# A minibinder against an AhpC/TSA family protein

The target is an AhpC/TSA family protein from Paenibacillaceae.

Target sequence: MISENGPDLGSFISAKEYINQSGSALNLRSIRGTKVLLFISMHCVRCMELVPELQQMHLPHARFILFSTGSDEDHKELDEFLQRKWPIVSLSPEQMEEDFLIRSHPFGLVIDENQQVCNKGTVYTSNELLELAGTRGAGNLLKVLRNYVRRK

Starting binder sequence: SEPDERRAQSLSDQRSTIVAKLQEFEAEQKEDPGAMTPGEAALVRSHYEGQIQFVEFLQEKHAEAAARRAAQ

Co-folded model of the target and the binder:
């Protein structure tokens, strides 16, 4: 039986301190409210297809954090392309699995202020990520995009 | 240099692939105009256009870096 990607719904993420692209500390436990965590690799085709949508993404009621595997140069270019809008944390694949049980990308986790997993899933568009976060309803329009992207 | 040329070609190929996907989508819309509403089609189009924009950004960054290396 193949293990499901990501931690079980309702489980708790252990608090750790991470370092963002500016060298600043980022501790998930100290962030109040809902957190939306996106896990990507700079070597993943589906992830690179998702990145452009993050530039335009609006997430007013949650904190968004991008965890990425890649080189420092990859992450500098990513940060510039995203107009420094989002915190980026560099993680190795081993750290993603150890800390978050993430084994495939792209993948979203939604956790609350107590670090409890509220939602999770594979996401290929920014609208799918917003749906996970509960920020936007899953209308017919967004379902059409999701279905088309997933078929291709 | 050879590595610089390979990366430039890889980015060019990637861009061409995304353009071909967008062209395929447009052909699908022409063949079956009722398959999607205009709003649905606009979302799919925007999805591919964003990918093209990102690859063009990477091409620009690569060209700048390659020029700096050649000027050392």
């Amino acid at each position: 039986m193949i293990s499901e990607n990501g931690p079980d719904l309702g489980s708790f993420i252990s608090a750790k301190e991470y370092i963002n692209q500016s060298g600043s500390a980022l501790n998930l436990r100290s962030i109040r409210g809902t957190k939306v965590l996106l896990f990507i690799s700079m070597h993943c085709v589906r992830c690179m297809e998702l990145v452009p949508e993050l530039q335009q993404m609006h997430l007013p009621h949650a904190r968004f954090i991008l965890f990425s595997t890649g080189s420092d140069e990859d992450h500098k270019e990513l940060d510039e392309f995203l107009q420094r809008k989002w915190p980026i944390v560099s993680l190795s694949p081993e750290q993603m699995e150890e800390d978050f049980l993430i084994r495939s990308h792209p993948f979203g986790l939604v956790i609350d202020e107590n670090q409890q997993v509220c939602n999770k899933g594979t996401v290929y568009t920014s609208n799918e990520l917003l749906e996970l976060a509960g920020t936007r309803g899953a209308g017919n329009l967004l379902k059409v995009l999701r279905n088309y992207v997933r078929r291709k | 240099s050879e590595p610089d040329e390979r990366r430039a070609q890889s980015l060019s190929d990637q861009r061409s692939t995304i353009v071909a996907k967008l062209q395929e989508f447009e052909a699908e819309q022409k063949e079956d105009p009722g398959a999607m509403t205009p709003g649905e089609a606009a979302l799919v189009r925007s999805h591919y256009e964003g990918q093209i924009q990102f690859v063009e950004f990477l091409q620009e960054k690569h060209a700048e870096a390659a020029a700096r290396r050649a000027a050392q």

All structures and effects on binding described here are computed, and none has been measured.

## The side facing the target's C-terminal region

The first candidate changes binder leucine 43 to tyrosine and is expected to be a weaker binder. Leu43, on the second helix, rests against the target's Leu141, Leu142 and Leu145. Tyrosine reaches the same residues, so its bulk and polar hydroxyl may simply suit this aliphatic patch less well. The starting design remains the incumbent.

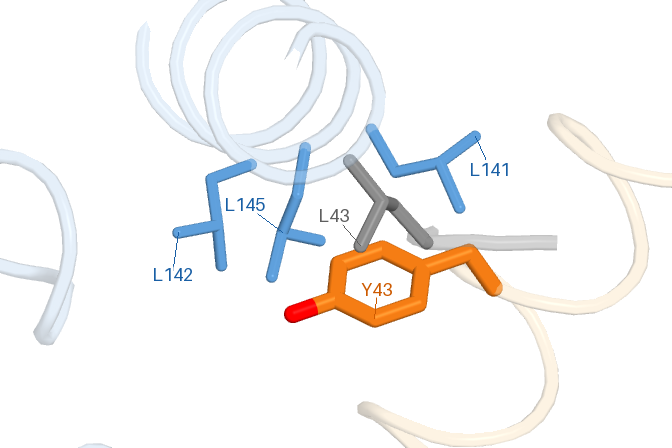
Binder leucine 43 (gray) to tyrosine (orange), with the target's Leu141, Leu142 and Leu145 in blue. Each close-up shows one of several predicted models, with close polar atoms joined by dashes; a bond that most other predictions lack is treated as absent in the text.

Changing glutamate 2 to proline and glutamate 24 to tryptophan, both on the binder's first helix, is predicted to be highly advantageous. Position 2 has no lasting target contact in either form. Position 24 trades a salt bridge with target Lys152 for a glancing contact with target Tyr148. Elsewhere, binder Arg7 and Gln14 gain hydrogen bonds to the backbone of target Met42, and Gln14 settles against target Val45. The whole helix may be seated better, though neither replacement can be credited alone. Both are carried forward.

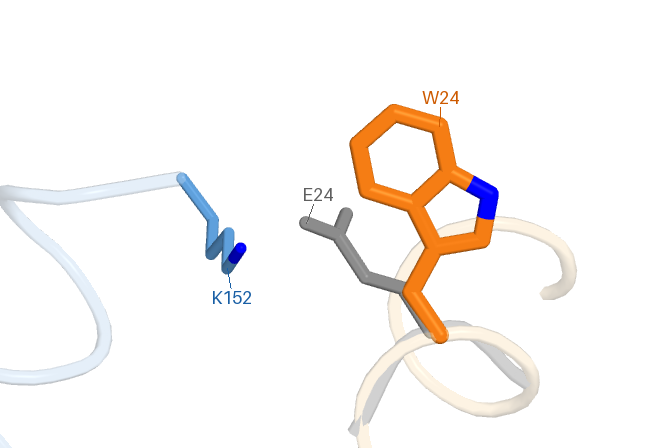
Binder glutamate 24 to tryptophan near target Lys152, with the old binder laid onto the new pose.

With glutamate 26 to leucine, the design is expected to be a stronger binder. Neither side chain engages the target steadily, but nearby binder Trp24 now lies against target Lys152. The effect is presumably indirect, perhaps because leucine favors a helix and removes a charge from an acidic stretch. This candidate becomes the incumbent.

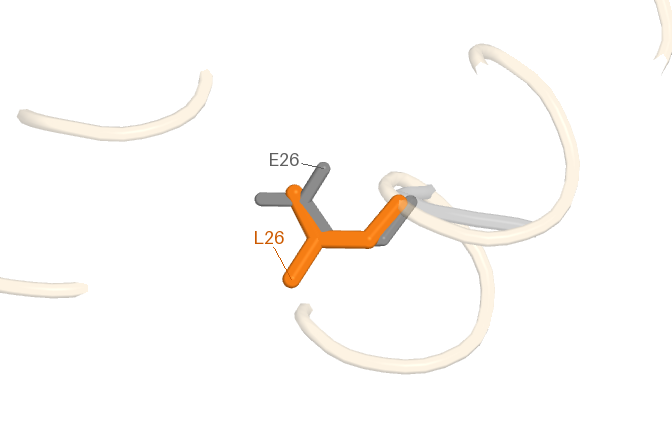
Binder glutamate 26 to leucine, with no target residue close enough to be drawn.

## Around the target's Met48 and Glu49

The replacement of binder lysine 21 to methionine is predicted to be severely damaging. Lys21, on the first helix, forms a salt bridge with target Glu49 and lies along that residue and target Lys152, although it is also near the like charge of target Arg46. The methionine variant cannot be placed reliably on the target, so its contacts are unknown. Losing the salt bridge probably outweighs any relief from repulsion, and lysine stays.

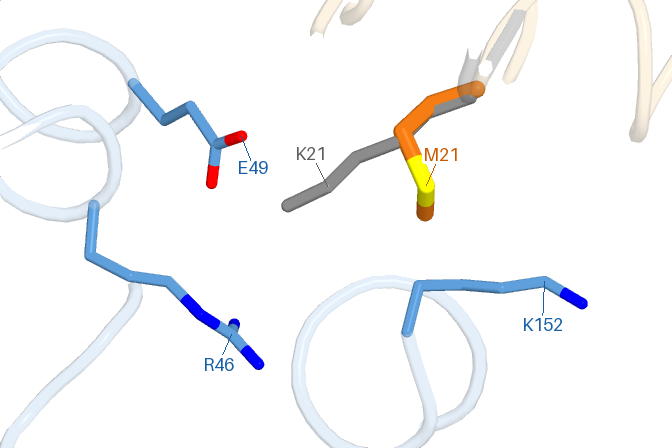
Binder lysine 21 to methionine, laid onto the earlier design's pose beside target Arg46, Glu49 and Lys152.

A much weaker binder is expected from valine 55 to alanine, on the second helix. Valine only grazes target Met48, and alanine keeps no steady contact. On the other helix, binder Arg7 and Gln14 lose their hydrogen bonds to the target's Met42 backbone, and Gln14 leaves target Val45. Valine may therefore help position the helices, a larger role than its own contact suggests. It is retained.

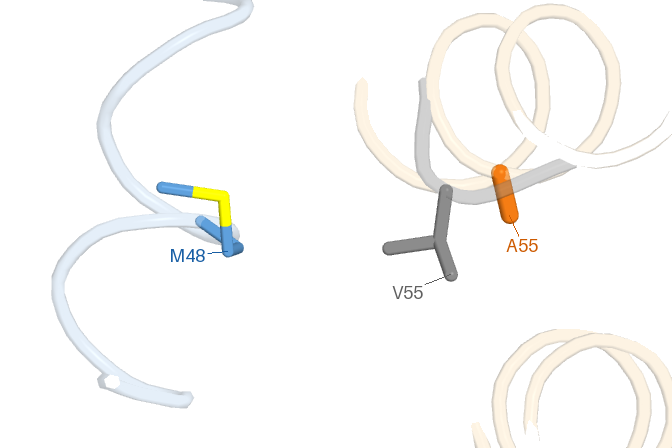
Binder valine 55 to alanine, next to target Met48.

Leucine 43 to alanine, together with glutamine 51 to glycine, is predicted to be advantageous. In the incumbent, Leu43 leans on target Leu141, while Gln51 lies against target Glu49 and hydrogen-bonds to its backbone. The smaller residues only skim the target, Ala43 at Leu141 and Leu145, and Gly51 at Meta48's helical turn with Glu49 and Pro52. Meanwhile binder Lys21 gains a hydrogen bond to the backbone of target Lys152, Trp24 settles onto target Tyr148, and Arg7 moves its hydrogen bond to target His43.

Glycine usually costs helix stability, but trimming these side chains may let the rest of the binder fit more closely. Their separate effects are unknown, and both replacements enter the incumbent.

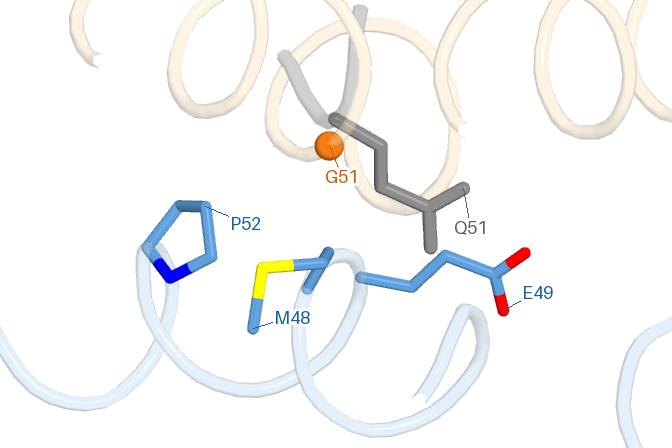
Binder glutamine 51 to glycine, facing target Met48, Glu49 and Pro52.

## The patch around target Phe81 and the surrounding rim

The next candidate combines phenylalanine 54 to methionine with phenylalanine 57 to tyrosine, and is predicted to be tolerated. Binder Phe54 covers a hydrophobic patch formed by target Met48, Val51, Pro52 and Phe81. Methionine covers it too and reaches target Leu78, suggesting that a flexible nonpolar chain can stand in for the ring. Tyr57 keeps the contacts with target Glu77 and Phe81 but not Glu80, which also loses its salt bridge to binder Lys61. With no net gain, the incumbent stands.

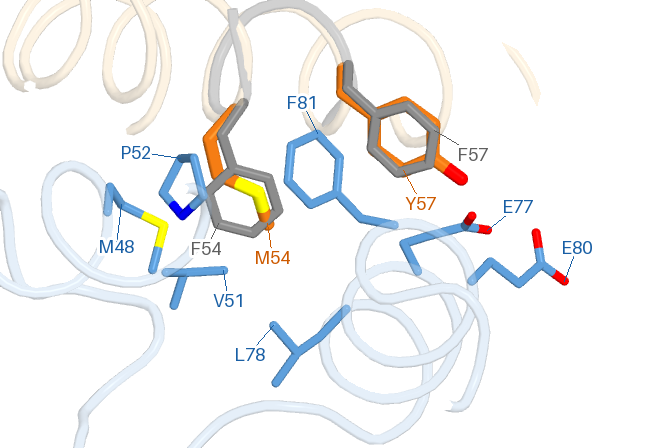
Binder phenylalanine 54 to methionine and phenylalanine 57 to tyrosine, with target Met48, Val51, Pro52, Glu77, Leu78, Glu80 and Phe81.

Predicted binding is essentially unchanged by glutamate 40 to glutamine plus glutamate 60 to arginine, both on the binder's second helix. Either residue at position 40 touches target Leu141 and Val144, nonpolar partners that have no use for a charge. Position 60 makes no persistent contact before or after. Neither replacement is kept.

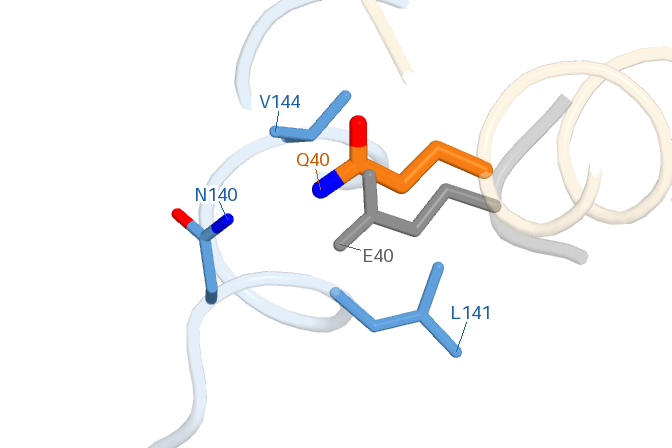
Binder glutamate 40 to glutamine, beside target Asn140, Leu141 and Val144.

Pairing lysine 21 to isoleucine with lysine 61 to methionine is expected to give a weaker binder. Ile21 still touches target Lys152 but loses the hydrogen bond to its backbone and the salt bridge to target Glu49. Met61 stays against target Glu77 but cannot pair with Glu80. New salt bridges from binder Arg7 to target Glu73 and Glu77 apparently fail to compensate. The earlier methionine result points to position 21 as the likelier cause, though this pair cannot prove it. Both lysines remain.

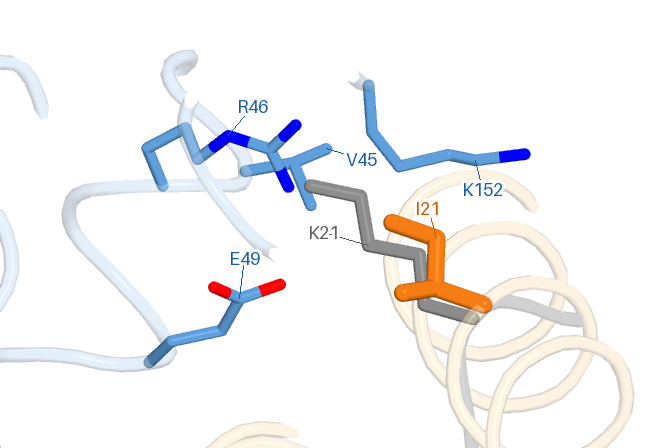
Binder lysine 21 to isoleucine, among target Val45, Arg46, Glu49 and Lys152.

Glutamate 28 to aspartate with alanine 65 to glutamine is predicted to be neutral. Binder Glu28, late in the first helix, only brushes target Tyr148, whereas aspartate lies against it, hydrogen-bonds to it and pairs with target Arg151. On the second helix, Gln65 makes fuller contact with target Glu73 than alanine does. However, binder Lys21 lets go of target Lys152, and Trp24 leaves target Tyr148. Gains and losses plausibly cancel, and the incumbent is unchanged.

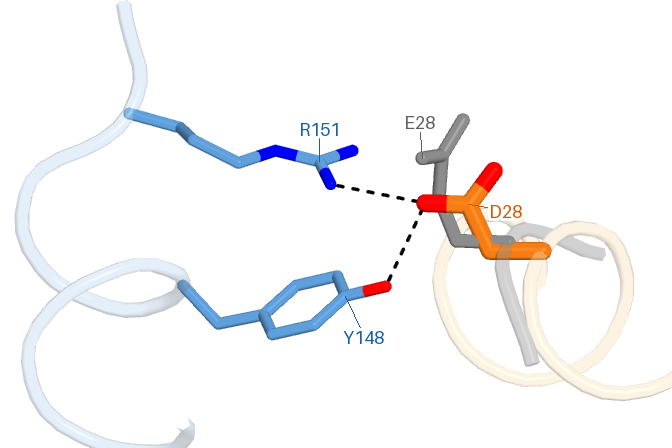
Binder glutamate 28 to aspartate, with target Tyr148 and Arg151.

## The target's His43 loop and neighboring acidic helix

Changing binder arginine 7 to glutamine is predicted to be tolerated. Arginine, early in the first helix, hydrogen-bonds to target His43 and forms a salt bridge with target Asp74. Glutamine hardly reaches either, and binder Gln14 also loses its bond to the target's Met42 backbone. These polar links seem to contribute little overall, perhaps because water competes for them. Arg7 stays, since the replacement offers no gain.

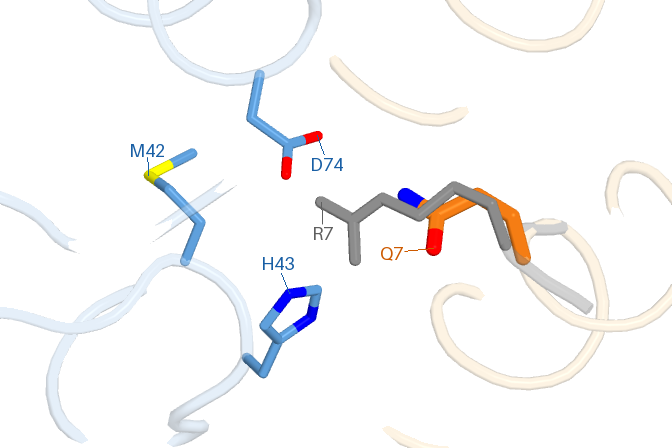
Binder arginine 7 to glutamine, near target Met42, His43 and Asp74.

A candidate with tryptophan 24 to phenylalanine and lysine 61 to tyrosine is expected to bind about as well as the incumbent. The smaller ring at position 24 keeps target Lys152 but gives up target Tyr148, which binder Glu28 now engages. Tyr61 lies against target Glu73 and Glu77, without lysine's salt bridge to Glu80. That bridge again looks dispensable, although compensation is possible. Neither replacement is adopted.

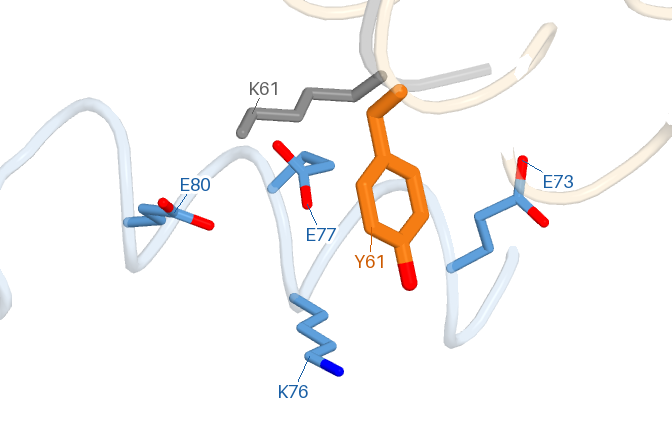
Binder lysine 61 to tyrosine, alongside target Glu73, Lys76, Glu77 and Glu80.

Serine 10 to glutamate, on the binder's first helix, makes little predicted difference. Serine has no regular partner on the target, while glutamate rests against target His43 and hydrogen-bonds to it. Binder Arg7 loses its own bond to that histidine, so one partner appears merely to displace another. Serine is retained.

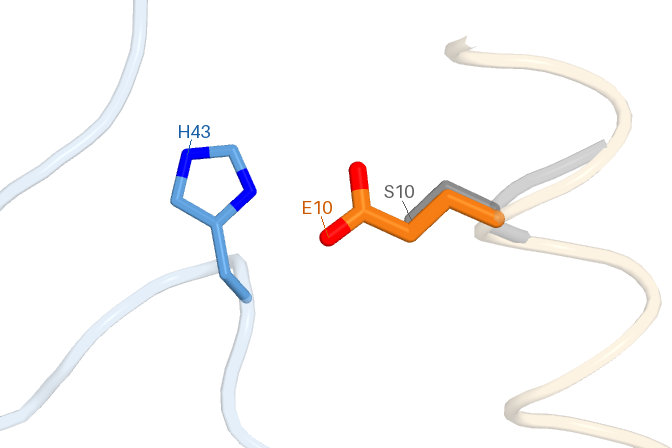
Binder serine 10 to glutamate, next to target His43.

## Along the binder's second helix

Phenylalanine 54 to isoleucine, combined with leucine 58 to proline, is predicted to be very damaging. In the incumbent, Phe54 covers the target's hydrophobic patch and Leu58 contacts target Met42. No dependable arrangement of the complex emerges for the variant. Proline lacks the backbone amide hydrogen needed within a helix, and branched isoleucine may fit the patch poorly. Either could be responsible, and both are discarded.

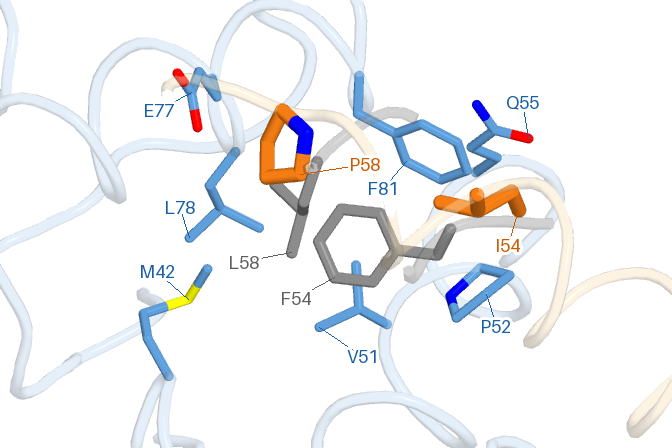
Binder phenylalanine 54 to isoleucine and leucine 58 to proline, laid onto the earlier design's pose near target residues including Met42, Val51, Pro52 and Phe81.

With phenylalanine 54 to glutamate and lysine 61 to valine, the design is expected to be a far weaker binder. The pair removes both the ring on the hydrophobic patch and the charge that pairs with target Glu80, and the variant's placement is too uncertain to assign contacts. Since that salt bridge is lost harmlessly in other candidates, the likelier problem is a carboxylate facing target Met48, Val51, Pro52 and Phe81. The incumbent stands.

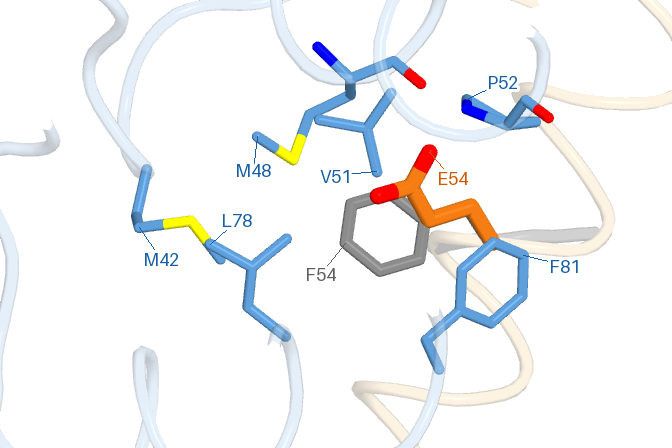
Binder phenylalanine 54 to glutamate, laid onto the earlier design's pose among target Met42, Met48, Val51, Pro52, Leu78 and Phe81.

Aspartate 13 to glutamine with glutamate 40 to glutamine is predicted to be tolerated. Binder position 13, on the first helix, has no stable target contact either way, and Gln40 again preserves the contacts with target Leu141 and Val144. Neither negative charge seems necessary, but removing them brings no benefit, so both stay.

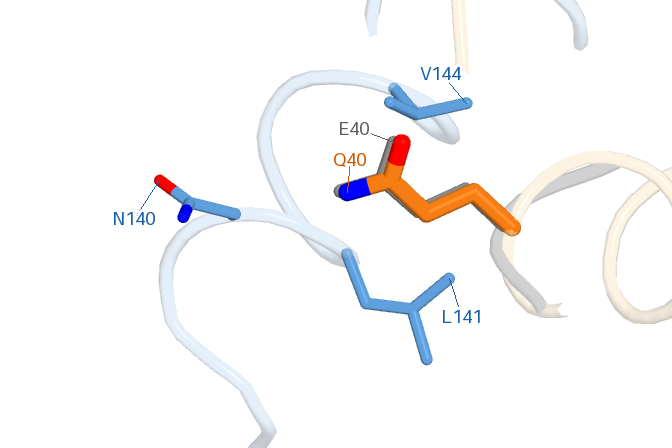
Binder glutamate 40 to glutamine, shown with target Asn140, Leu141 and Val144.

## The whole interface

The best design carries glutamate 2 to proline, glutamate 24 to tryptophan, glutamate 26 to leucine, leucine 43 to alanine and glutamine 51 to glycine. It is expected to be a much stronger binder than the starting design, and its interface is modelled with confidence.

Final binder sequence: SPPDERRAQSLSDQRSTIVAKLQWFLAEQKEDPGAMTPGEAAAVRSHYEGGIQFVEFLQEKHAEAAARRAAQ

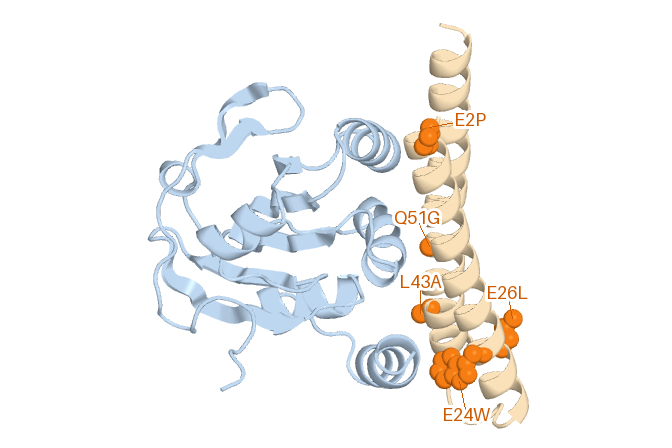
The whole final complex, with the target pale blue, the binder pale orange and the side chains that differ from the start as orange spheres.

The predictions favor a binder with a hydrophobic anchor and a well-placed positive charge. Position 54 calls for a sizeable nonpolar side chain, phenylalanine or apparently methionine, against target Met48, Val51, Pro52 and Phe81. Binder Val55 supports it, with an aromatic residue at 57 and Leu58 alongside. Position 21 favors lysine, paired with target Glu49.

Around these, the favored designs have an aromatic residue at binder position 24 near target Tyr148 and Lys152, leucine at 26, and small residues at 43 and 51, although only the leucine's benefit is isolated. Binder positions 7, 10, 28, 40 and 65 accept other polar residues, and extra contacts there bring no clear predicted gain.

The predictions argue against a nonpolar residue at binder position 21, tyrosine at 43 and alanine at 55. On the evidence of paired replacements, they also disfavor a negative charge at 54 and proline within the second helix.